Target, a bacterial 3-ketoacyl-ACP reductase: MEGRAAYATADVSSLEQVERAVDKITSELGTADILINNAGIGKFGSFMDIDPKDWKTVIDVNLMGVYYVTRTVLPQLLEKNKGDIINISSTSGLRGTAGSSAYSASKCGLLSLTELLAQEVRKHNIRVSALTPSMFATEFVSKENVQDHDSEKFMQREKLADYMLAQLKLHPSVFIPSSSLWATNPF

Starting design, a 69-residue minibinder: SELEELMEELEEVEEEEEPILEKEEGKELRPIQPMRLVRVNGINYLVVGDVRSVGFALLKAPVREAIAQ

The two are predicted to dock like this:
Amino acid sequence: MEGRAAYATADVSSLEQVERAVDKITSELGTADILINNAGIGKFGSFMDIDPKDWKTVIDVNLMGVYYVTRTVLPQLLEKNKGDIINISSTSGLRGTAGSSAYSASKCGLLSLTELLAQEVRKHNIRVSALTPSMFATEFVSKENVQDHDSEKFMQREKLADYMLAQLKLHPSVFIPSSSLWATNPF
Amino acid sequence: SELEELMEELEEVEEEEEPILEKEEGKELRPIQPMRLVRVNGINYLVVGDVRSVGFALLKAPVREAIAQ
Repeated sequence: MEGRAAYATADVSSLEQVERAVDKITSELGTADILINNAGIGKFGSFMDIDPKDWKTVIDVNLMGVYYVTRTVLPQLLEKNKGDIINISSTSGLRGTAGSSAYSASKCGLLSLTELLAQEVRKHNIRVSALTPSMFATEFVSKENVQDHDSEKFMQREKLADYMLAQLKLHPSVFIPSSSLWATNPF
Repeated sequence: SELEELMEELEEVEEEEEPILEKEEGKELRPIQPMRLVRVNGINYLVVGDVRSVGFALLKAPVREAIAQ
């Protein structure tokens, strides 16, 4: 289906690059109705073993990046007096997990950002929600590693997308502020 | 249905734009994230980050070759 998509990239830790990328894709296709914030990187290891530069980069992408994207896109939703923002966090954001210090901190911060923003914009008929999938329901993927997925993990990601669509289809007068999705059998 | 249409449009846009980024001299491309705006049934979805990790990857293997140009 031609002319129904636009693409850009940005260093999400740079507000200027985010603004430029959003400007580009919305000039091509129109303004956003729904924002799904799924930018994220992971760096794992013992608290003392993680390079502080990598630790900061995780925060810069997973938390600051969402802030920059959201502040850039939110005016488009406010003008329409409707819309949705779904922030993809993690069960690691609900509780700290040994070995995931930067990741857990960033995803926990994202939960707080989601809650406060929902309070500020619900009067404008904008729904802001968080998803906290278990790490078994999502994974970080490179294009070269697509073939490493087994069918069971692949179906779990499909079920996450199915849920997001169902949540978005709720009547606009209601919303689910937070949802946690887990694989029934991760074994 | 709506998700399958979204996946097809995201795959098509991704292939058209990726060569530009592969030519960048980027020693530190870790903060670089894709941003995809896709219209499905009159609704503009802006997805920031890897669409595969949120379940949009389910169609990439069987459909990727048919969409690729």

The site centers on two target strands. The binder's first strand pairs with target R4 to A10, and its second with the stretch from target D33 to A39. Binder M35, L37, L46 and V48 reach hydrophobic residues on the neighboring target helices. The binder's first helix lies by the target's N-terminal segment, and its second begins near the target helix carrying R157 and M164. All structures and effects on binding described here come from computation rather than measurement, and may be mistaken.

G55R is expected to bind about as well as the starting sequence, which remains the working design. Neither glycine nor arginine at this position in the second helix keeps a steady contact with the target. Elsewhere, binder K60 gains a salt bridge to target D162 while binder S53 loses its hydrogen bond to target N38, so gains and losses may cancel.

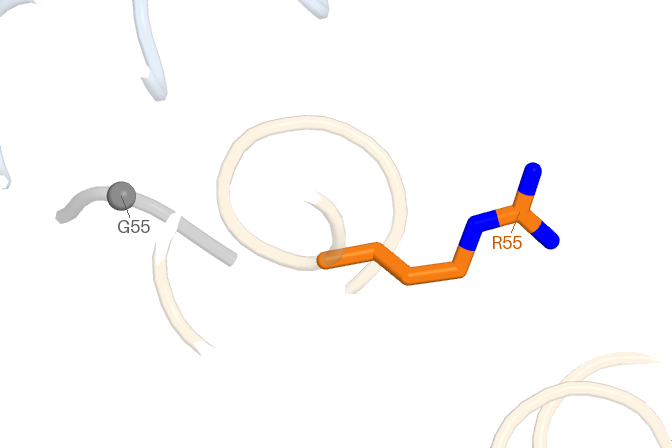
G55R, with the old binder laid onto the new pose, the old residue gray and the new one orange; target residues, blue in close-ups, are too distant to be drawn here. In every panel, a dashed line is a polar contact in that particular model; the text goes by what most predictions agree on, which may be fewer bonds.

E18L is predicted to stabilize the complex greatly and becomes the working design. The glutamate, in the first helix, only grazes target Y7 and K143, whereas leucine rests against target H149. A nonpolar side chain is cheaper to withdraw from water than a carboxylate, which may explain part of the gain. Contacts also change around the start of the second helix: target N38 gains packing from binder S53 and exchanges a backbone hydrogen bond from binder D50 for one from G55, and binder A57 meets target R157.

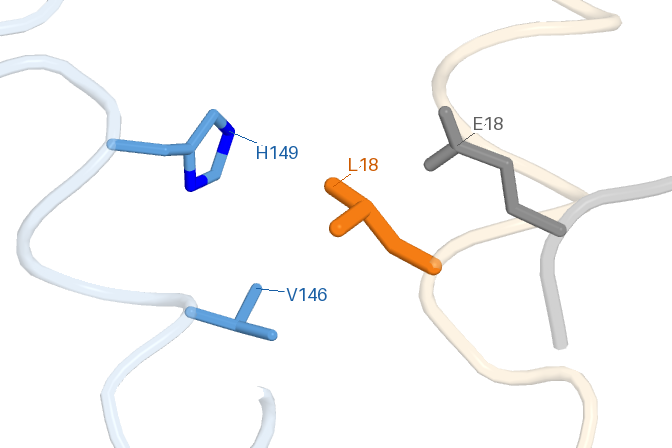
E18L with target V146 and H149, the old binder laid onto the new pose.

L58N is expected to be a weaker binder. Leucine extends from the second helix into a hydrophobic patch formed by target I36, A161, M164 and L165. Asparagine leaves that patch for target F154, and the binder shifts. Its polar amide is probably a poor match for side chains that offer no hydrogen bonds.

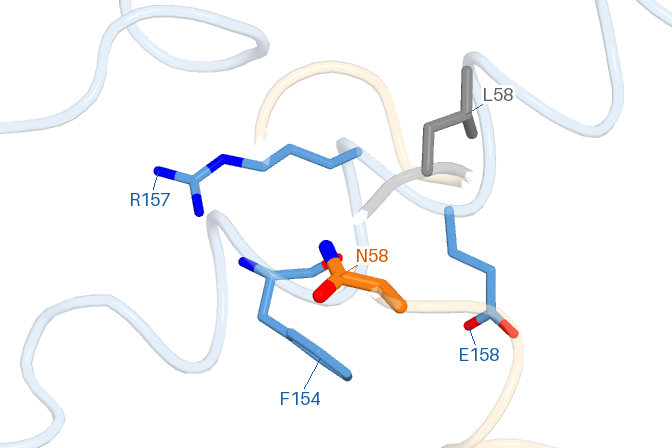
L58N with target F154, R157 and E158, the old binder laid onto the new pose.

L6R/R52I is predicted to destabilize the complex severely. In the first helix, L6 lies against target R4, but R6 meets target F187 as the binder changes position. In the loop before the second helix, R52 makes a backbone hydrogen bond to target R157, which I52 hardly reaches. Binder S53 and G55 also lose hold of target N38. Either mutation could drive the rearrangement.

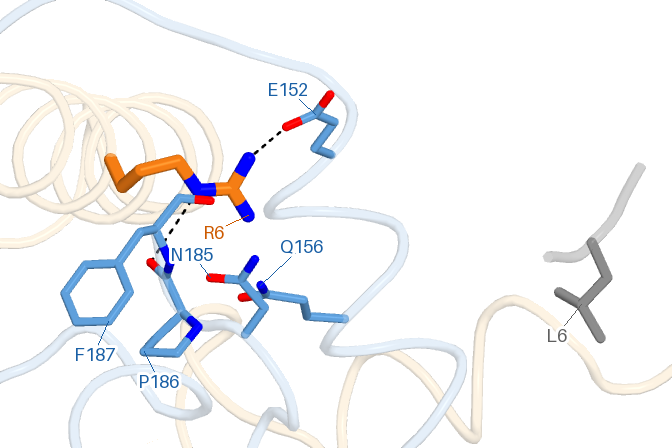
L6R with target E152, Q156, N185, P186 and F187, the old binder laid onto the new pose.

For R64Y, the prediction is a much weaker binder. The arginine, in the second helix, brushes target E158 and D162, while tyrosine finds no lasting partner. Positive charge may be useful near these acidic residues even without a salt bridge. So light a contact does not fully explain the large loss, though binder M35 also parts from target V18 and A21.

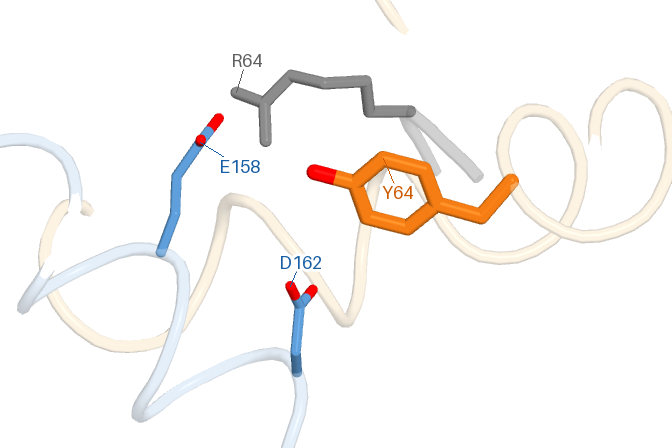
R64Y with target E158 and D162, the old binder laid onto the new pose.

V54P leaves the predicted stability essentially unchanged and is not kept. In the working design, valine touches target L160 and makes a backbone hydrogen bond to target N38. Proline, which has no backbone NH, loses that bond but fits against target F136, R157 and L160. The first turn of a helix, where this residue sits, generally accommodates proline, and the added packing may repay the lost bond.

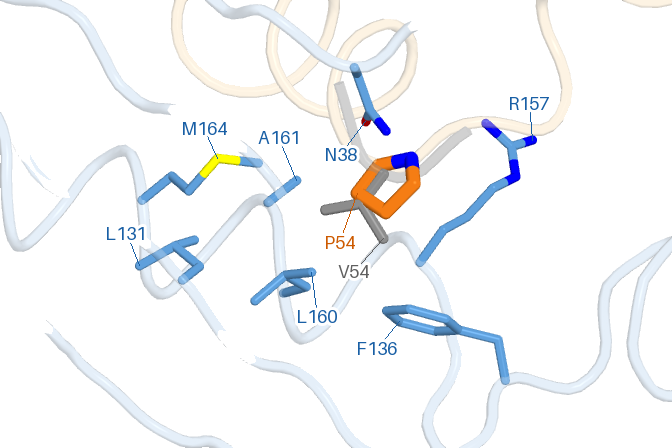
V54P among target N38, F136, R157, L160 and their neighbors.

N44L/Y45H is expected to weaken binding sharply. In the second strand, the N44 side chain hydrogen bonds to the backbone of target L29, G30 and T31. Leucine preserves the strand pairing but can only rest against target L29 and G30, while H45 contacts target I34 as the tyrosine does. A bulky nonpolar group may suit this turn of the target poorly, although its effect cannot be separated from that of Y45H.

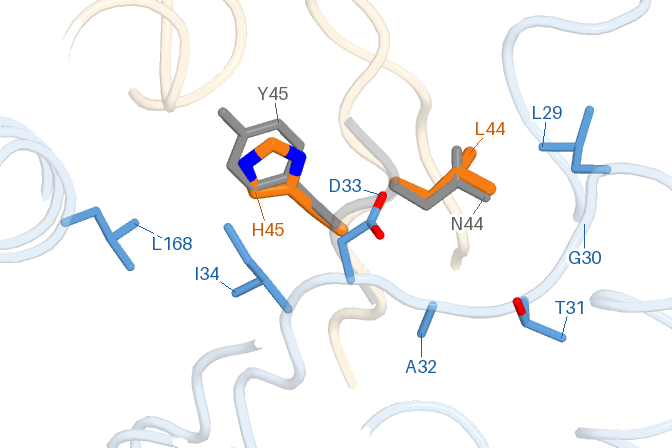
N44L/Y45H with target L29 through I34 and L168.

E14W/G42K makes no appreciable difference to predicted binding. In the first helix, E14 has no steady partner and tryptophan only skims target R157. Binder position 42, in the loop between the strands, stays at the fringe of target D33 as either glycine or lysine. The opposite charges form no salt bridge, and the pair is dropped.

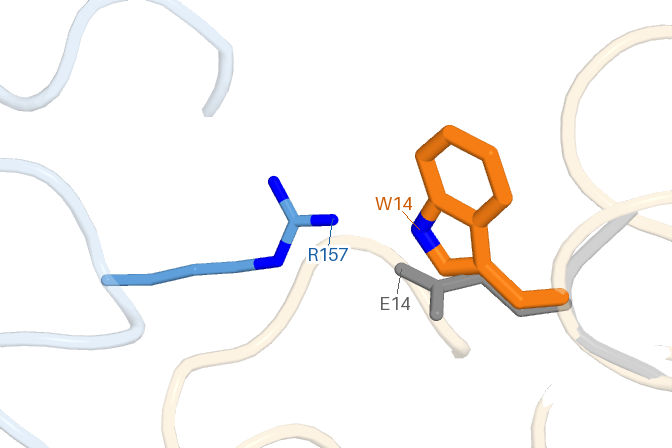
E14W beside target R157.

With E15K, the complex is predicted to be about as stable as before, so E15 stays. This first-helix glutamate makes no sustained contact, and lysine scarcely reaches target K143. The position probably faces mostly solvent, where a charge reversal matters little.

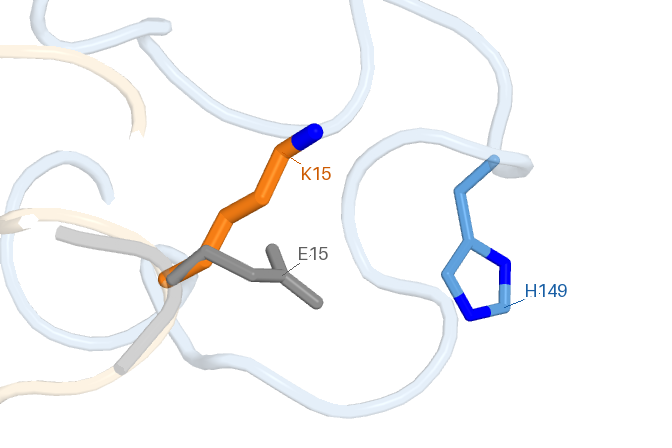
E15K near target H149.

A57M is predicted to destabilize the complex. Alanine in the second helix sits against target R157, and methionine extends that contact to target F154 and E158. Touching more residues is therefore no guarantee of improvement. The longer side chain may crowd the two helices or pay for its lost flexibility, but the contacts alone do not settle this.

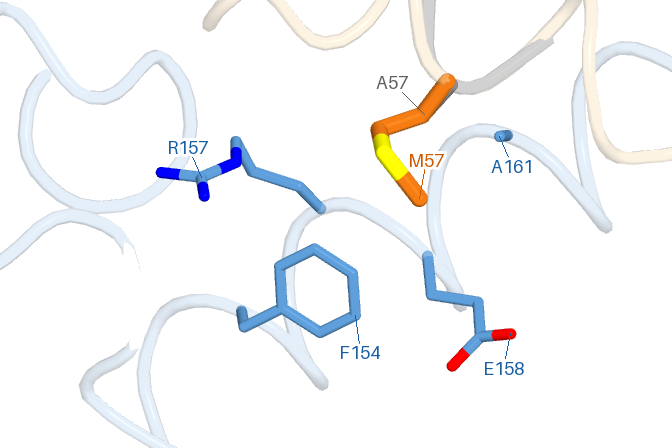
A57M with target F154, R157, E158 and A161.

L6R/L37F is expected to be a far weaker binder. In the first strand, L37 nestles among target I25, T26 and L29. Phenylalanine keeps the backbone pairing with target A6 but trades target T26 for G30 and T31, and binder N44 loses its hydrogen bond to target L29. Binder position 6 moves from target R4 to A5. The ring may be too large for this spot, yet L6R also occurs in an earlier strongly unfavorable pair, so both mutations are suspect.

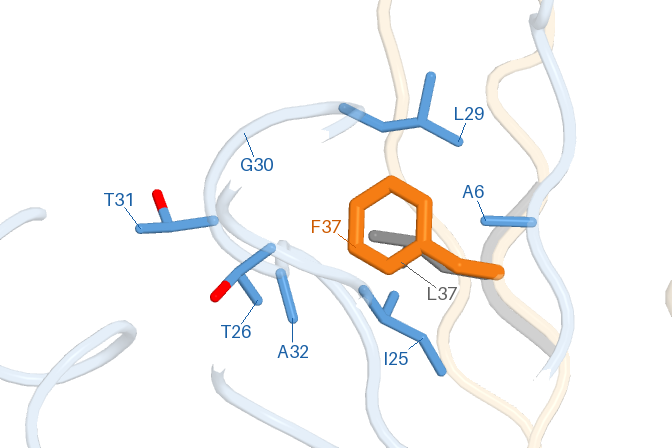
L37F with target A6, I25, T26 and L29 through A32.

V54P/P62I is expected to be a stronger binder, and both mutations join E18L in the working design. Proline again gives up the backbone bond to target N38 and lies against target R157 and L160. Farther along the second helix, I62 touches target L165 less than P62 does, so direct contact does not explain the gain. Since V54P alone is neutral, the benefit probably comes from P62I or from the combination. Proline interrupts hydrogen bonding in the middle of a helix, and replacing it may steady the binder's fold.

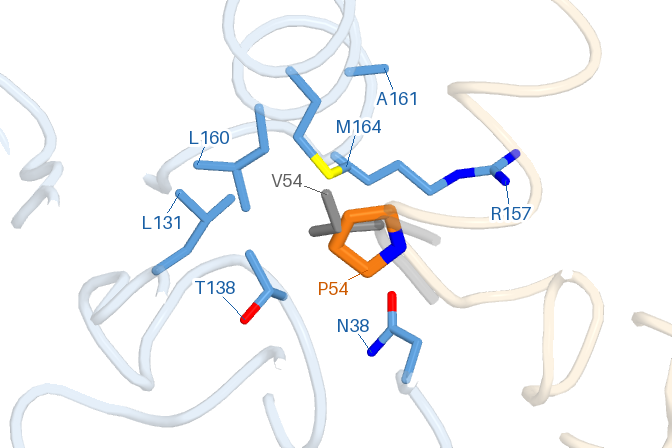
V54P among target N38, T138, R157, L160 and their neighbors.

R39D has little effect on predicted stability and is not carried forward. In the first strand, arginine sits near the like charge of target R4 and hydrogen bonds to the backbone of target L29. Aspartate removes the repulsion and contacts target R4, but forfeits that bond, perhaps an even trade. Both residues pair with target R4 through the backbone.

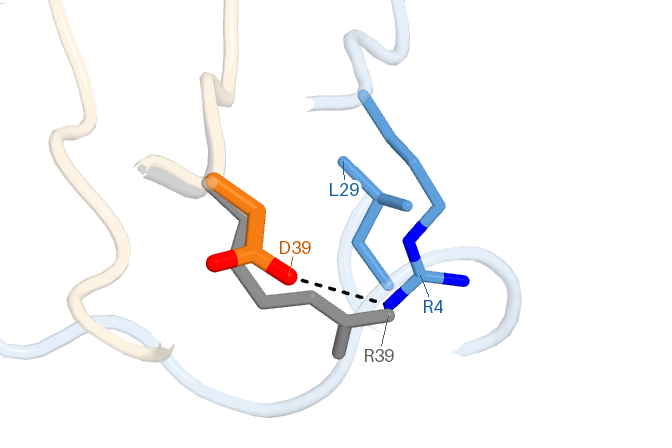
R39D with target R4 and L29.

L6V/I43T is expected to be neither a stronger nor a weaker binder, and the working design stands. V6 retains the leucine's contact with target G3 and adds target R4. In the second strand, T43 leans on target D33 as isoleucine does. Valine stays nonpolar and threonine stays beta-branched, which may be why the smaller side chains suffice.

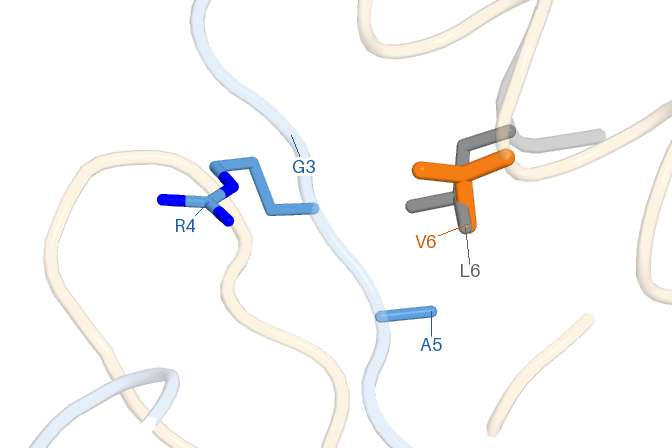
L6V with target G3, R4 and A5.

L3Q/E14L lowers the predicted stability of the complex. In the current working design, L3 lies against target M1 and E2, and E14 now forms a salt bridge with target R157. Neither replacement holds a steady contact, and binder L29 also comes away from target I41 and D54. Losing these attachments plausibly loosens the first helix, though each mutation's share is unknown.

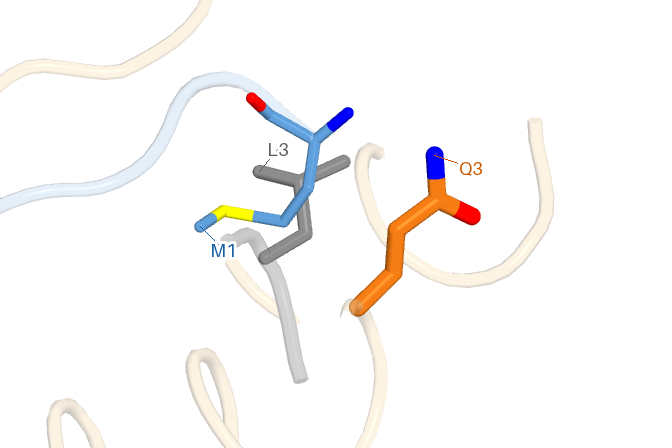
L3Q with target M1, the old binder laid onto the new pose.

R39Y is predicted to bind much like the working design and is left out. Tyrosine exchanges the arginine's hydrogen bond to target L29 for packing against target M1 and E2, while the backbone pairing with target R4 persists. Positive, negative and aromatic side chains all fare alike here, suggesting that the backbone does the main work.

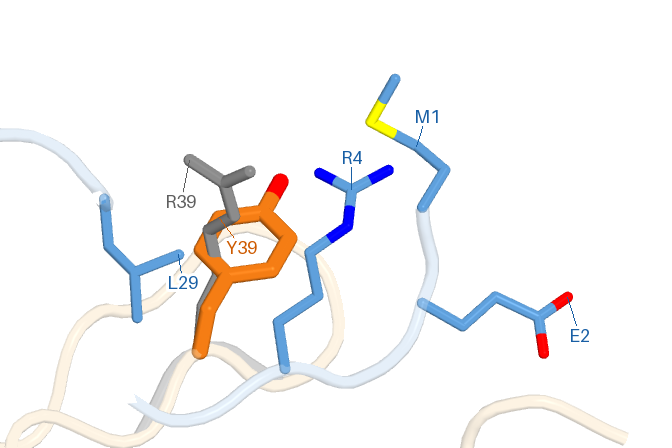
R39Y with target M1, E2, R4 and L29.

R30Q/N44A is predicted to leave stability about the same and is not adopted. Binder position 30, in the loop before the first strand, has only glancing contact with target I41 either way. A44 loses the side-chain hydrogen bonds to target L29, G30 and T31 but keeps its contact with target A32 and its pairing with target D33 and I34. Those side-chain bonds thus seem dispensable, which points to leucine's bulk or to Y45H as the likelier problem in N44L/Y45H.

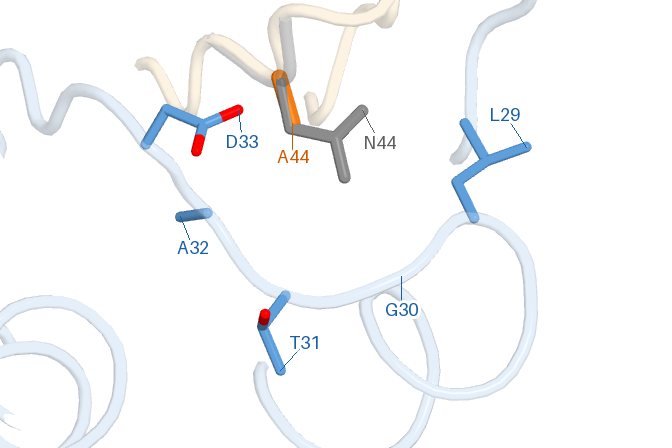
N44A with target L29 through D33.

The best design overall is E18L/V54P/P62I, which has a confidently modelled interface and is expected to be a much stronger binder than the start: SELEELMEELEEVEEEELPILEKEEGKELRPIQPMRLVRVNGINYLVVGDVRSPGFALLKAIVREAIAQ

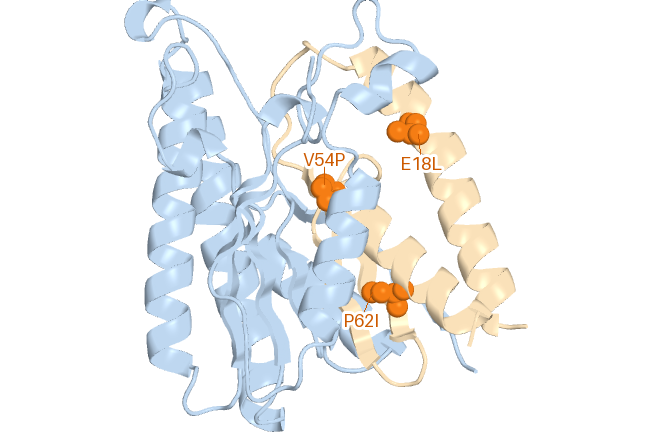
The final complex, with the target pale blue, the binder pale orange and the side chains of E18L, V54P and P62I as orange spheres.

Against this target, the predictions favor a binder whose two strands pair with the target backbone and present hydrophobic side chains at M35, L37, L46 and V48, although that pattern rests mainly on modelled contacts. Binder position 39 accepts varied chemistry, and 44 appears to accept asparagine or alanine. In the second helix, they favor leucine at 58 for the patch around target I36 and M164, a small residue at 57, and arginine at 64 near target E158 and D162. Proline is tolerated at 54 and is favored together with isoleucine at 62.

In the binder's first helix, leucine in place of glutamate at 18 gives the largest predicted gain, even though its contact with target H149 does not persist in the final model. The predictions also favor keeping aliphatic residues at 3 and 6 and glutamate at 14, on the evidence of paired mutations. They disfavor a polar residue at 58, a long side chain at 57 and tyrosine at 64, and they counsel caution with L6R, L37F, N44L, Y45H and R52I, each seen only in strongly unfavorable pairs.